# Designing a nanobody against a SurA N-terminal domain-containing protein

The target is a SurA N-terminal domain-containing protein from Actinomycetes.

Target sequence: MRQQSKSRARLVTAVTTLGAGLLLTGCGSASPGIAARVGDEELTVRQVDQTAEEMCTALGDQFASSSTVLPMSFIRQGTVQLLTLRAQALQIADDYGIEPGSSYENAVAQSRGTTAAMPEDVRDTYLELNTANALATDIVNQIGAIVLEDNGVADPTDEEITQAGADAFNQWPDANGVDIDPRYGLESVDGVLTPVDTNTSFAVSDIAKSGLTSEPDASYSATLPLTQRCG

Starting nanobody, numbered sequentially: QVQLQESGGGLVQPGGSLRLSCAASGSTSGILVMGWYRQVPGKERELVATITRDGGTNFADSARGRFTISRGNAKNTVYLQMNNLKPEDTAVYYCWSISLSGFRDGTWGQGTQVTVSS

Here is the predicted structure of the unmutated complex.
Amino acid sequence: MRQQSKSRARLVTAVTTLGAGLLLTGCGSASPGIAARVGDEELTVRQVDQTAEEMCTALGDQFASSSTVLPMSFIRQGTVQLLTLRAQALQIADDYGIEPGSSYENAVAQSRGTTAAMPEDVRDTYLELNTANALATDIVNQIGAIVLEDNGVADPTDEEITQAGADAFNQWPDANGVDIDPRYGLESVDGVLTPVDTNTSFAVSDIAKSGLTSEPDASYSATLPLTQRCG
Amino acid sequence: QVQLQESGGGLVQPGGSLRLSCAASGSTSGILVMGWYRQVPGKERELVATITRDGGTNFADSARGRFTISRGNAKNTVYLQMNNLKPEDTAVYYCWSISLSGFRDGTWGQGTQVTVSS
Repeated sequence: MRQQSKSRARLVTAVTTLGAGLLLTGCGSASPGIAARVGDEELTVRQVDQTAEEMCTALGDQFASSSTVLPMSFIRQGTVQLLTLRAQALQIADDYGIEPGSSYENAVAQSRGTTAAMPEDVRDTYLELNTANALATDIVNQIGAIVLEDNGVADPTDEEITQAGADAFNQWPDANGVDIDPRYGLESVDGVLTPVDTNTSFAVSDIAKSGLTSEPDASYSATLPLTQRCG
Repeated sequence: QVQLQESGGGLVQPGGSLRLSCAASGSTSGILVMGWYRQVPGKERELVATITRDGGTNFADSARGRFTISRGNAKNTVYLQMNNLKPEDTAVYYCWSISLSGFRDGTWGQGTQVTVSS
């Protein structure tokens, strides 16, 4: 019931879910294979893992040129943030009866023009994540205009439109639900997925702030097995 | 989108120090790496230093031992402390970042001029 019909590619499938009699009695994270639930959509751990690996590949030249090595957990965390943002934006668009607009379409076309140097099999994944913020911004501005029109505001400024849209966008999880598996180190703060302290520590930054001795070259990422690091 | 704003550049005598700051705004939760490049007119931009979210740092040979890079815990701000500055450090210094949602191979600030001259 919830697995196949909840493919993110099925935007027009308005019907969901839930899954009840099918609910297993949950303890801890809702289900072993589920990374996130965003309203009517579910993201699987396998989807997140595959997407993160593809993004690591897509950004490979940038990491090499900057001598960057990162834990895959950072890539997975960011992947969950962007996939949930996209899922939320599309469901909000459906709720308001709107479609992504020309500002999003222009961002997609522009981003697609930069993918020629990437391995072909990661280009679609890159585009999906790379344009997720443009999608959300497009939807925020469209719904902001609708909200202000419904409230009788004439000739609103761009700032008023964006603020009204952001408020509605960020309140959407209260009614519709956004639940992320704790393994990704994210929590929702006022409708925005935010890293928790355990995943954002710069443990050596206190030494650098004091202006004392040179930092060791070793980083946490360099101590990880190759399968757990990107770069 | 991520926007980067540099500050702290200026004129300094050889042997002096400057501290550059870069503030990131916008969709900052996806930032994986921040750092600094510099450019002398007529030359390509060159890496100076980077810092990852987990605190890994990397420095160009010309900066190692004289420069330090740090990042605030609760802020998306990166600092480059430059000590014992030399005339060859004169350049425009650009803040730079990699994020999962960045356009066109990273995001650049507008640059801040550092001039080392007596």

All structures and binding outcomes here are computed predictions, not measurements.

## Design 1: Val33 to Ile

Val33, in the binder's CDR1, rests against target loop residues Thr68 and Leu70. With Ile there, the design underperforms the starting baseline by a wide margin in silico. No reliable binding mode emerges, suggesting little room for an extra carbon.

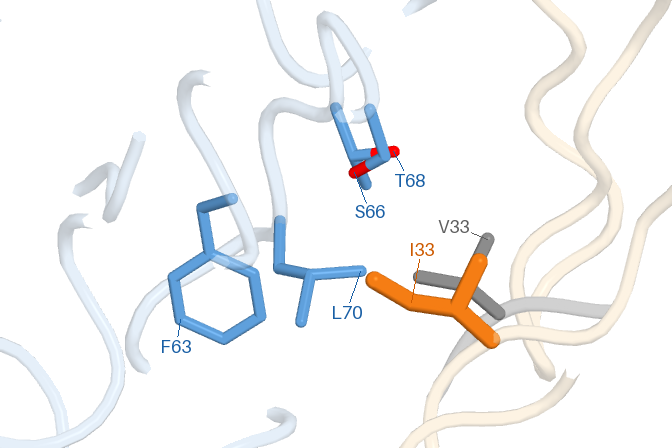
Val33 to Ile near target Thr68 and Leu70, with the old side chain gray, the new one orange and target residues blue. Dashes in these pictures mark polar contacts in a single prediction; the text counts only contacts that most of the models share.

## Design 2: Val33 to Phe

The same valine, beside target Thr68 and Leu70, now becomes aromatic. This design also underperforms badly in silico. Its placement is uncertain, and since both larger hydrophobic residues fare poorly, size is the likely obstacle.

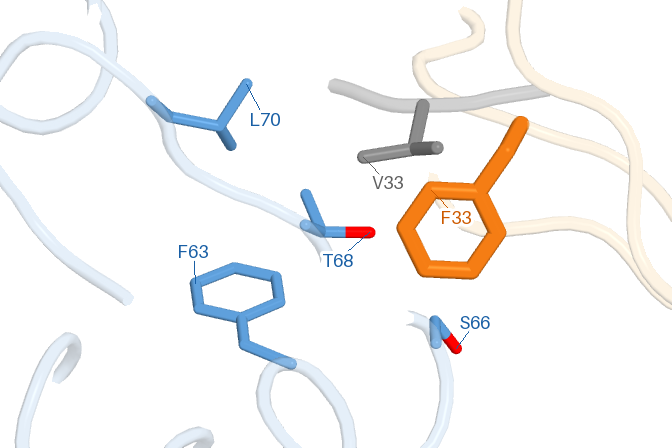
Val33 to Phe near target Phe63, Thr68 and Leu70.

## Design 3: Thr52 to Leu, Leu100 to Tyr

The binder's Thr52 (CDR2) contacts target Leu70, while Leu100 (CDR3) nestles among the target's helical Met55, Ile75, Gly78 and Leu82. In silico, the pair greatly underperforms the baseline. No dependable complex is predicted. Tyrosine may crowd that nonpolar pocket, but either substitution could be responsible.

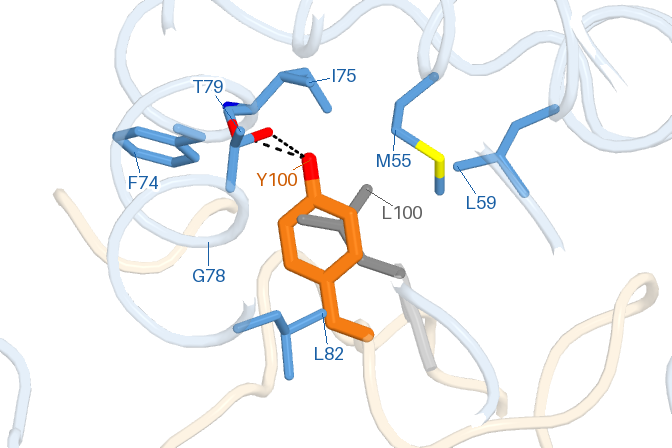
Leu100 to Tyr among target Met55, Ile75, Gly78 and Leu82.

## Design 4: Arg53 to Ile, Phe103 to Pro

Arg53 in CDR2 lies against target Phe74 and hydrogen-bonds to Gln77. Phe103 in CDR3 only grazes target Gln110 and Asn130. The design outperforms the baseline in silico, and both substitutions carry forward.

Ile53 keeps the Phe74 contact without the hydrogen bond, and Pro103 brushes target Tyr126 and Asn130. Binder Ile98 gains target Leu59, while Val33 loses Leu70. Isoleucine may suit the aromatic surface and proline may stiffen CDR3, but their contributions cannot be separated.

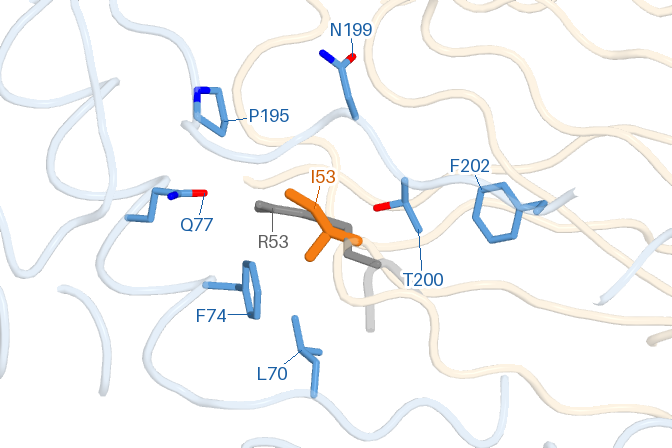
Arg53 to Ile near target Leu70, Phe74 and Gln77.

## Design 5: Leu100 to Arg, Arg104 to Ile

In CDR3, Leu100 contacts target Met55, Gly78 and Leu82. Arg104 meets target Met118 and makes a backbone hydrogen bond to Tyr126. Together the substitutions underperform severely in silico. The model finds no convincing arrangement. Burying a charge at position 100 is a plausible cause, though Ile104 may contribute.

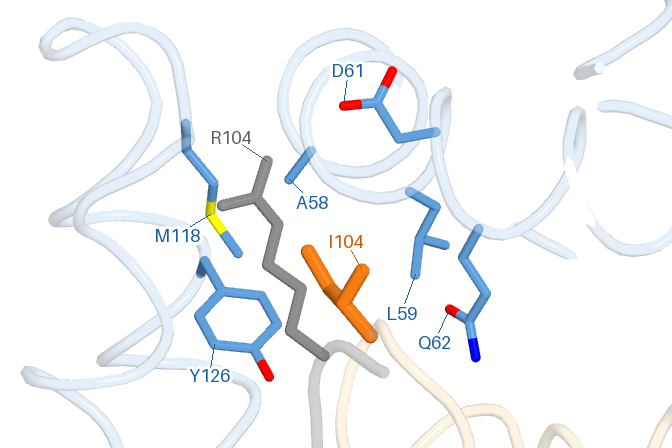
Arg104 to Ile near target Asp61, Met118 and Tyr126.

## Design 6: Ser29 to Leu

Ser29 in CDR1 makes only glancing contact with target Gln81 and Asn133. Leucine here outperforms the baseline in silico and is retained. It settles against target Gln81 and Leu82, and its backbone hydrogen-bonds to Asn133. The larger nonpolar side chain probably covers helical surface that serine leaves bare.

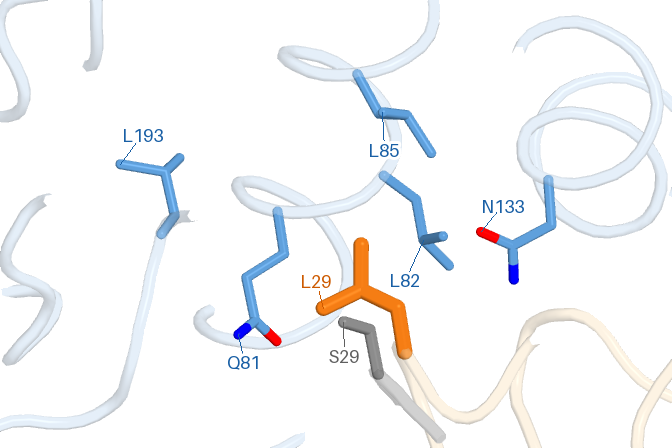
Ser29 to Leu near target Gln81, Leu82, Leu85 and Asn133.

## Design 7: Ser99 to Trp

Ser99 in CDR3 just reaches target Leu59. The tryptophan design underperforms in silico. Its ring gains no real contact, while binder Leu29 loses its hydrogen bond to Asn133 and Arg104 stops leaning on Tyr126. The bulk seems to disturb the binding loops without compensation.

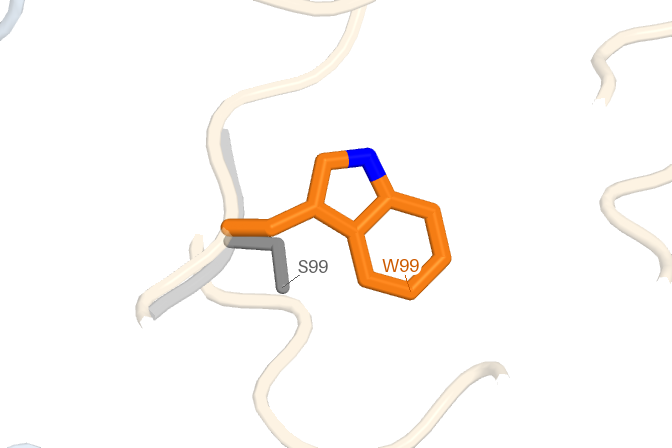
Ser99 to Trp, with no target residue close enough to be drawn.

## Design 8: Asp54 to Trp, Phe59 to Thr

In CDR2, Asp54 contacts target Pro71 and Phe74, whereas Phe59 has no consistent partner. The result underperforms the baseline heavily in silico.

Trp54 reaches target Phe74, Gln77 and Pro195 and hydrogen-bonds to Gln77, while Thr59 stays unengaged. However, the binder shifts: Val33 trades target Thr68 for Leu70, and Arg104 loses its hold on Tyr126. The local gains apparently cannot offset these losses.

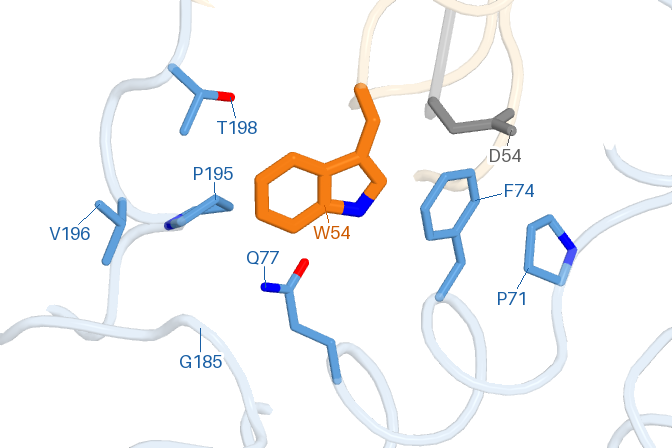
Asp54 to Trp near target Pro71, Phe74, Gln77 and Pro195.

## Design 9: Asp54 to Tyr, Leu100 to Gly

Binder Asp54 again starts beside target Pro71 and Phe74, and Leu100 against Met55, Gly78 and Leu82. In silico, this combination underperforms by a large margin. Its binding mode is unresolved. Glycine would empty the pocket that leucine fills, although an aromatic residue at position 54 may also hurt.

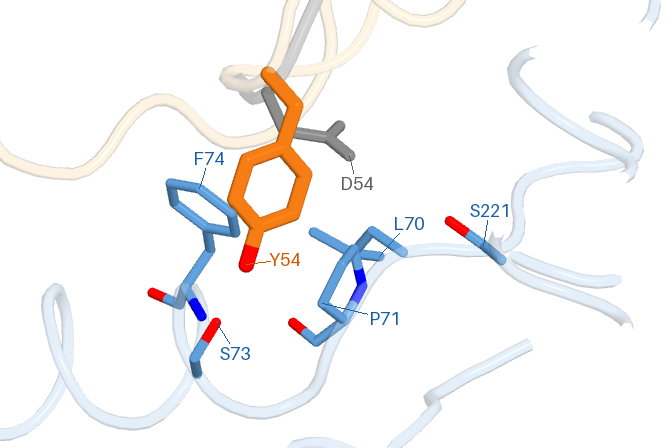
Asp54 to Tyr, laid onto the baseline's pose, near target Leu70, Pro71 and Phe74.

## Design 10: Gly55 to Leu, Thr57 to Trp

Gly55 in CDR2 has no stable target contact, and Thr57 skims target Asp217 and Ala218. Enlarging both gives a design that greatly underperforms in silico.

Leu55 scarcely reaches target Pro195, and Trp57 finds no lasting partner. The binder moves, separating Asp54 from target Pro71 and Arg104 from Tyr126. Added bulk or the loss of a flexible glycine may distort CDR2.

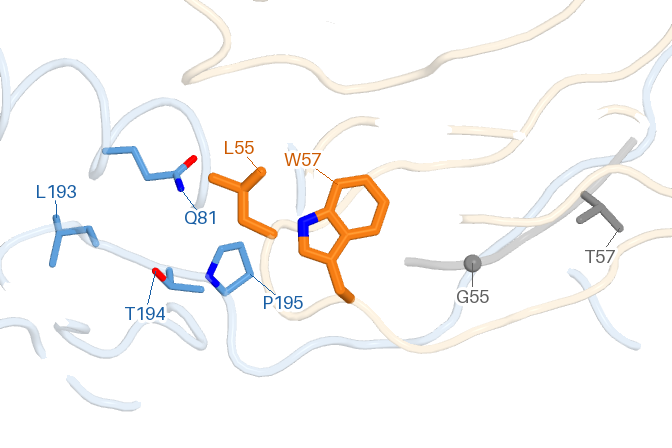
Gly55 to Leu and Thr57 to Trp, with the baseline laid onto the new pose, near target Thr194 and Pro195.

## Design 11: Gly56 to Arg, Gly106 to Ala

Gly56 (CDR2) lightly touches target Asp217, as Gly106 (CDR3) does Gln62. The design roughly matches the baseline in silico and is not adopted.

Arg56 contacts target Ala218 and hydrogen-bonds to Ser221, while Ala106 remains marginal. Binder Pro103 adds a backbone hydrogen bond to Tyr126, but Leu32 loses target Ile75 and Asp54 loses Pro71. Gains and losses appear to cancel.

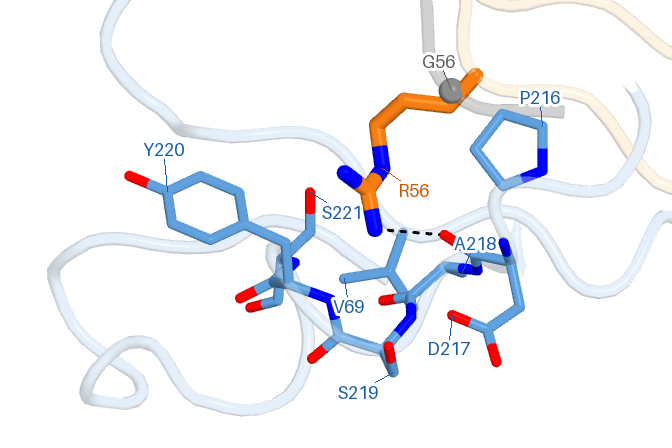
Gly56 to Arg near target Asp217, Ala218 and Ser221.

## Design 12: Arg104 to Asn

In the baseline, CDR3's Arg104 forms a salt bridge with target Asp61, hydrogen-bonds to Ala58 and Tyr126, and lies against Met118 and Tyr126. Asparagine performs comparably in silico, so arginine stays.

Asn104 preserves the Met118 and Tyr126 interactions, and binder Trp96 gains a hydrogen bond to target Gln62. The salt bridge therefore seems dispensable.

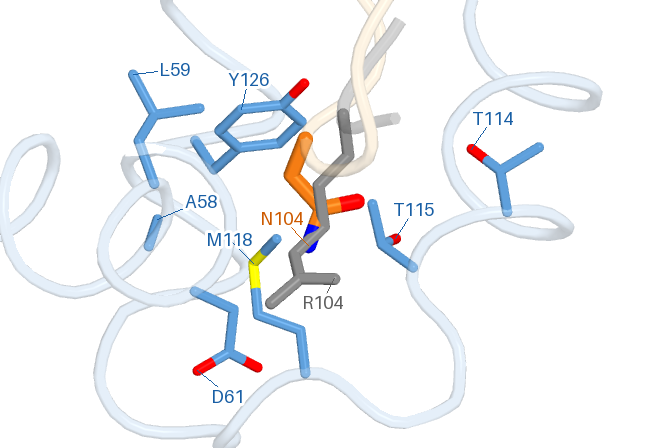
Arg104 to Asn near target Ala58, Asp61, Met118 and Tyr126.

## Design 13: Leu32 to Gly, Asp105 to Asn

Leu32 in CDR1 sits against target Leu70 and Ile75, and Asp105 in CDR3 grazes Gln62. The pair falls far short in silico, underperforming the baseline.

Asn105 hydrogen-bonds to Gln62, but Gly32 only skims Leu70 and Phe74. The binder repositions: Leu29 loses its bond to target Asn133, Asp54 leaves Phe74, and Leu100 exchanges Leu82 for Ile75. Removing a hydrophobic anchor is the likelier cause, though it is not tested alone.

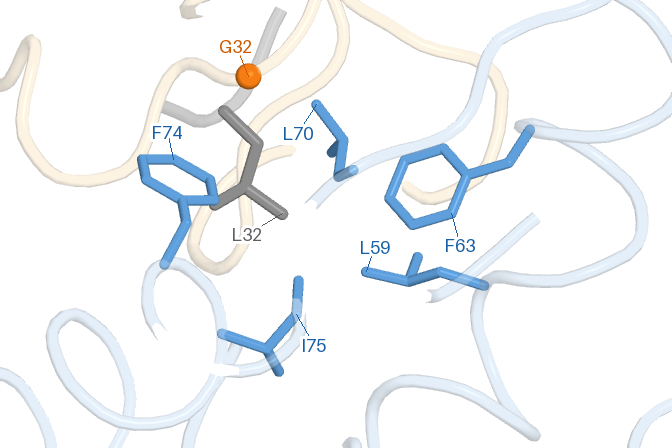
Leu32 to Gly near target Leu59, Leu70, Phe74 and Ile75.

## Design 14: Leu29 to Arg, Gly30 to Asn

In CDR1, Leu29 engages target Gln81, Leu82 and Asn133, while Gly30 brushes Leu82. In silico the design is about level with the baseline, which stands.

Arg29 makes only faint contacts, with Gln81 and target residues 192–195. Asn30 hydrogen-bonds to Gln81 and covers Leu82, perhaps taking over leucine's role. The binder also shifts, bringing framework Arg71 onto target Phe202 but loosening Ser27, Leu32 and Ser101.

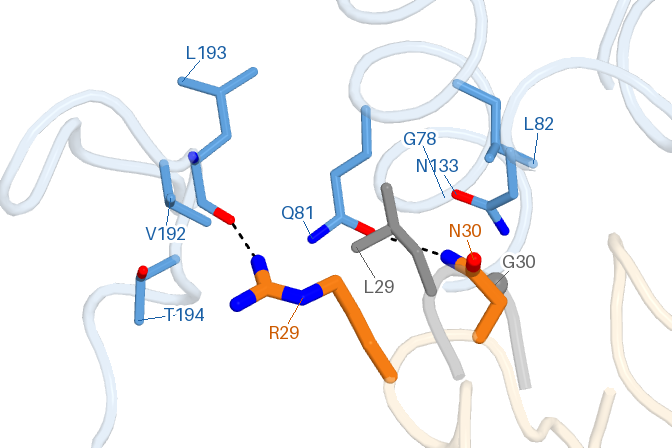
Leu29 to Arg and Gly30 to Asn near target Gln81, Leu82 and Asn133.

## Design 15: Ile98 to Leu, Gly102 to Asn

In CDR3, Ile98 contacts target Leu59, Gln62 and Phe63, and Gly102 makes a backbone hydrogen bond to Asn130. This design outperforms the baseline in silico, and both substitutions are kept.

Leu98 has the same partners, while Asn102 merely brushes Asn130. Binder Leu32 gains target Leu59, and Ile53 and Asp54 gain Leu70. The Asp54–Pro71 and Ser101–Leu82 contacts and the Arg104 salt bridge disappear. Better hydrophobic fit may explain the gain, but neither substitution can be credited alone.

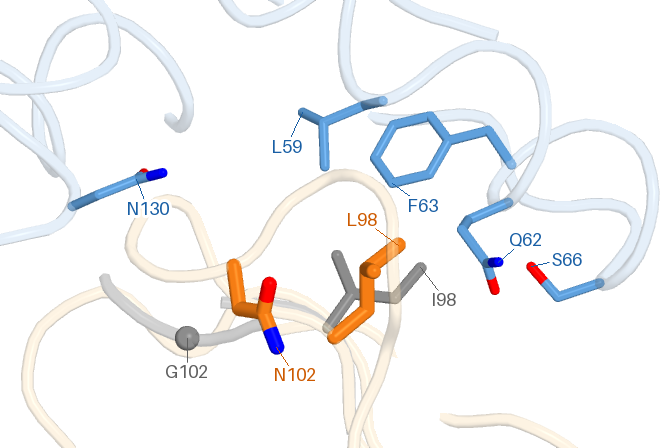
Ile98 to Leu and Gly102 to Asn near target Leu59, Gln62, Phe63 and Asn130.

## What the predictions favor

Design 15 is the best overall and far outperforms the starting nanobody in silico, with a confidently predicted interface. It carries Ser29 to Leu, Arg53 to Ile, Ile98 to Leu, Gly102 to Asn and Phe103 to Pro.

Final sequence: QVQLQESGGGLVQPGGSLRLSCAASGSTLGILVMGWYRQVPGKERELVATITIDGGTNFADSARGRFTISRGNAKNTVYLQMNNLKPEDTAVYYCWSLSLSNPRDGTWGQGTQVTVSS

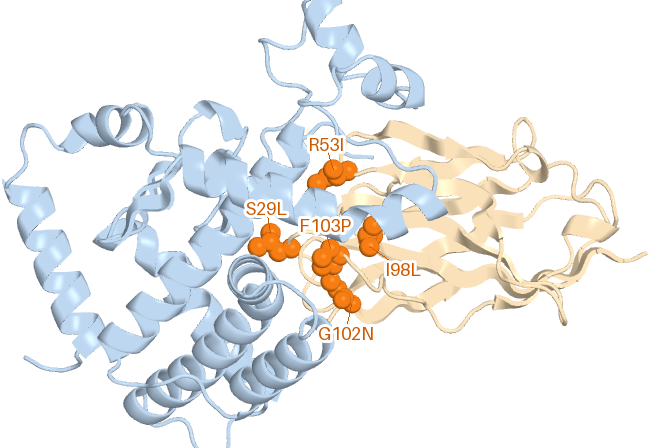
The final complex, with the target pale blue, the binder pale orange and side chains that differ from the start as orange spheres.

The predictions favor aliphatic side chains against this target's nonpolar surfaces. Binder Leu100 fills the pocket at Met55, Gly78 and Leu82, and Leu98 covers Leu59 and Phe63. Leu32 spans target Leu59, Leu70 and Ile75, while Ile53 meets Leu70 and Phe74. Leu29, the only gain isolated to one substitution, lies along target Gln81, Leu82 and Leu85.

Around this core, binder Leu29 and Ser101 hydrogen-bond to target Asn133, and Pro103 and Arg104 rest against Tyr126. Position 104 also accepts asparagine, so its charge appears optional.

The predictions disfavor enlarging Val33 or placing tryptophan at position 99. With less certainty, because these substitutions come in pairs, they also argue against replacing Leu100 with Tyr, Arg or Gly, removing the Leu32 side chain, or adding bulk at positions 54, 55 and 57.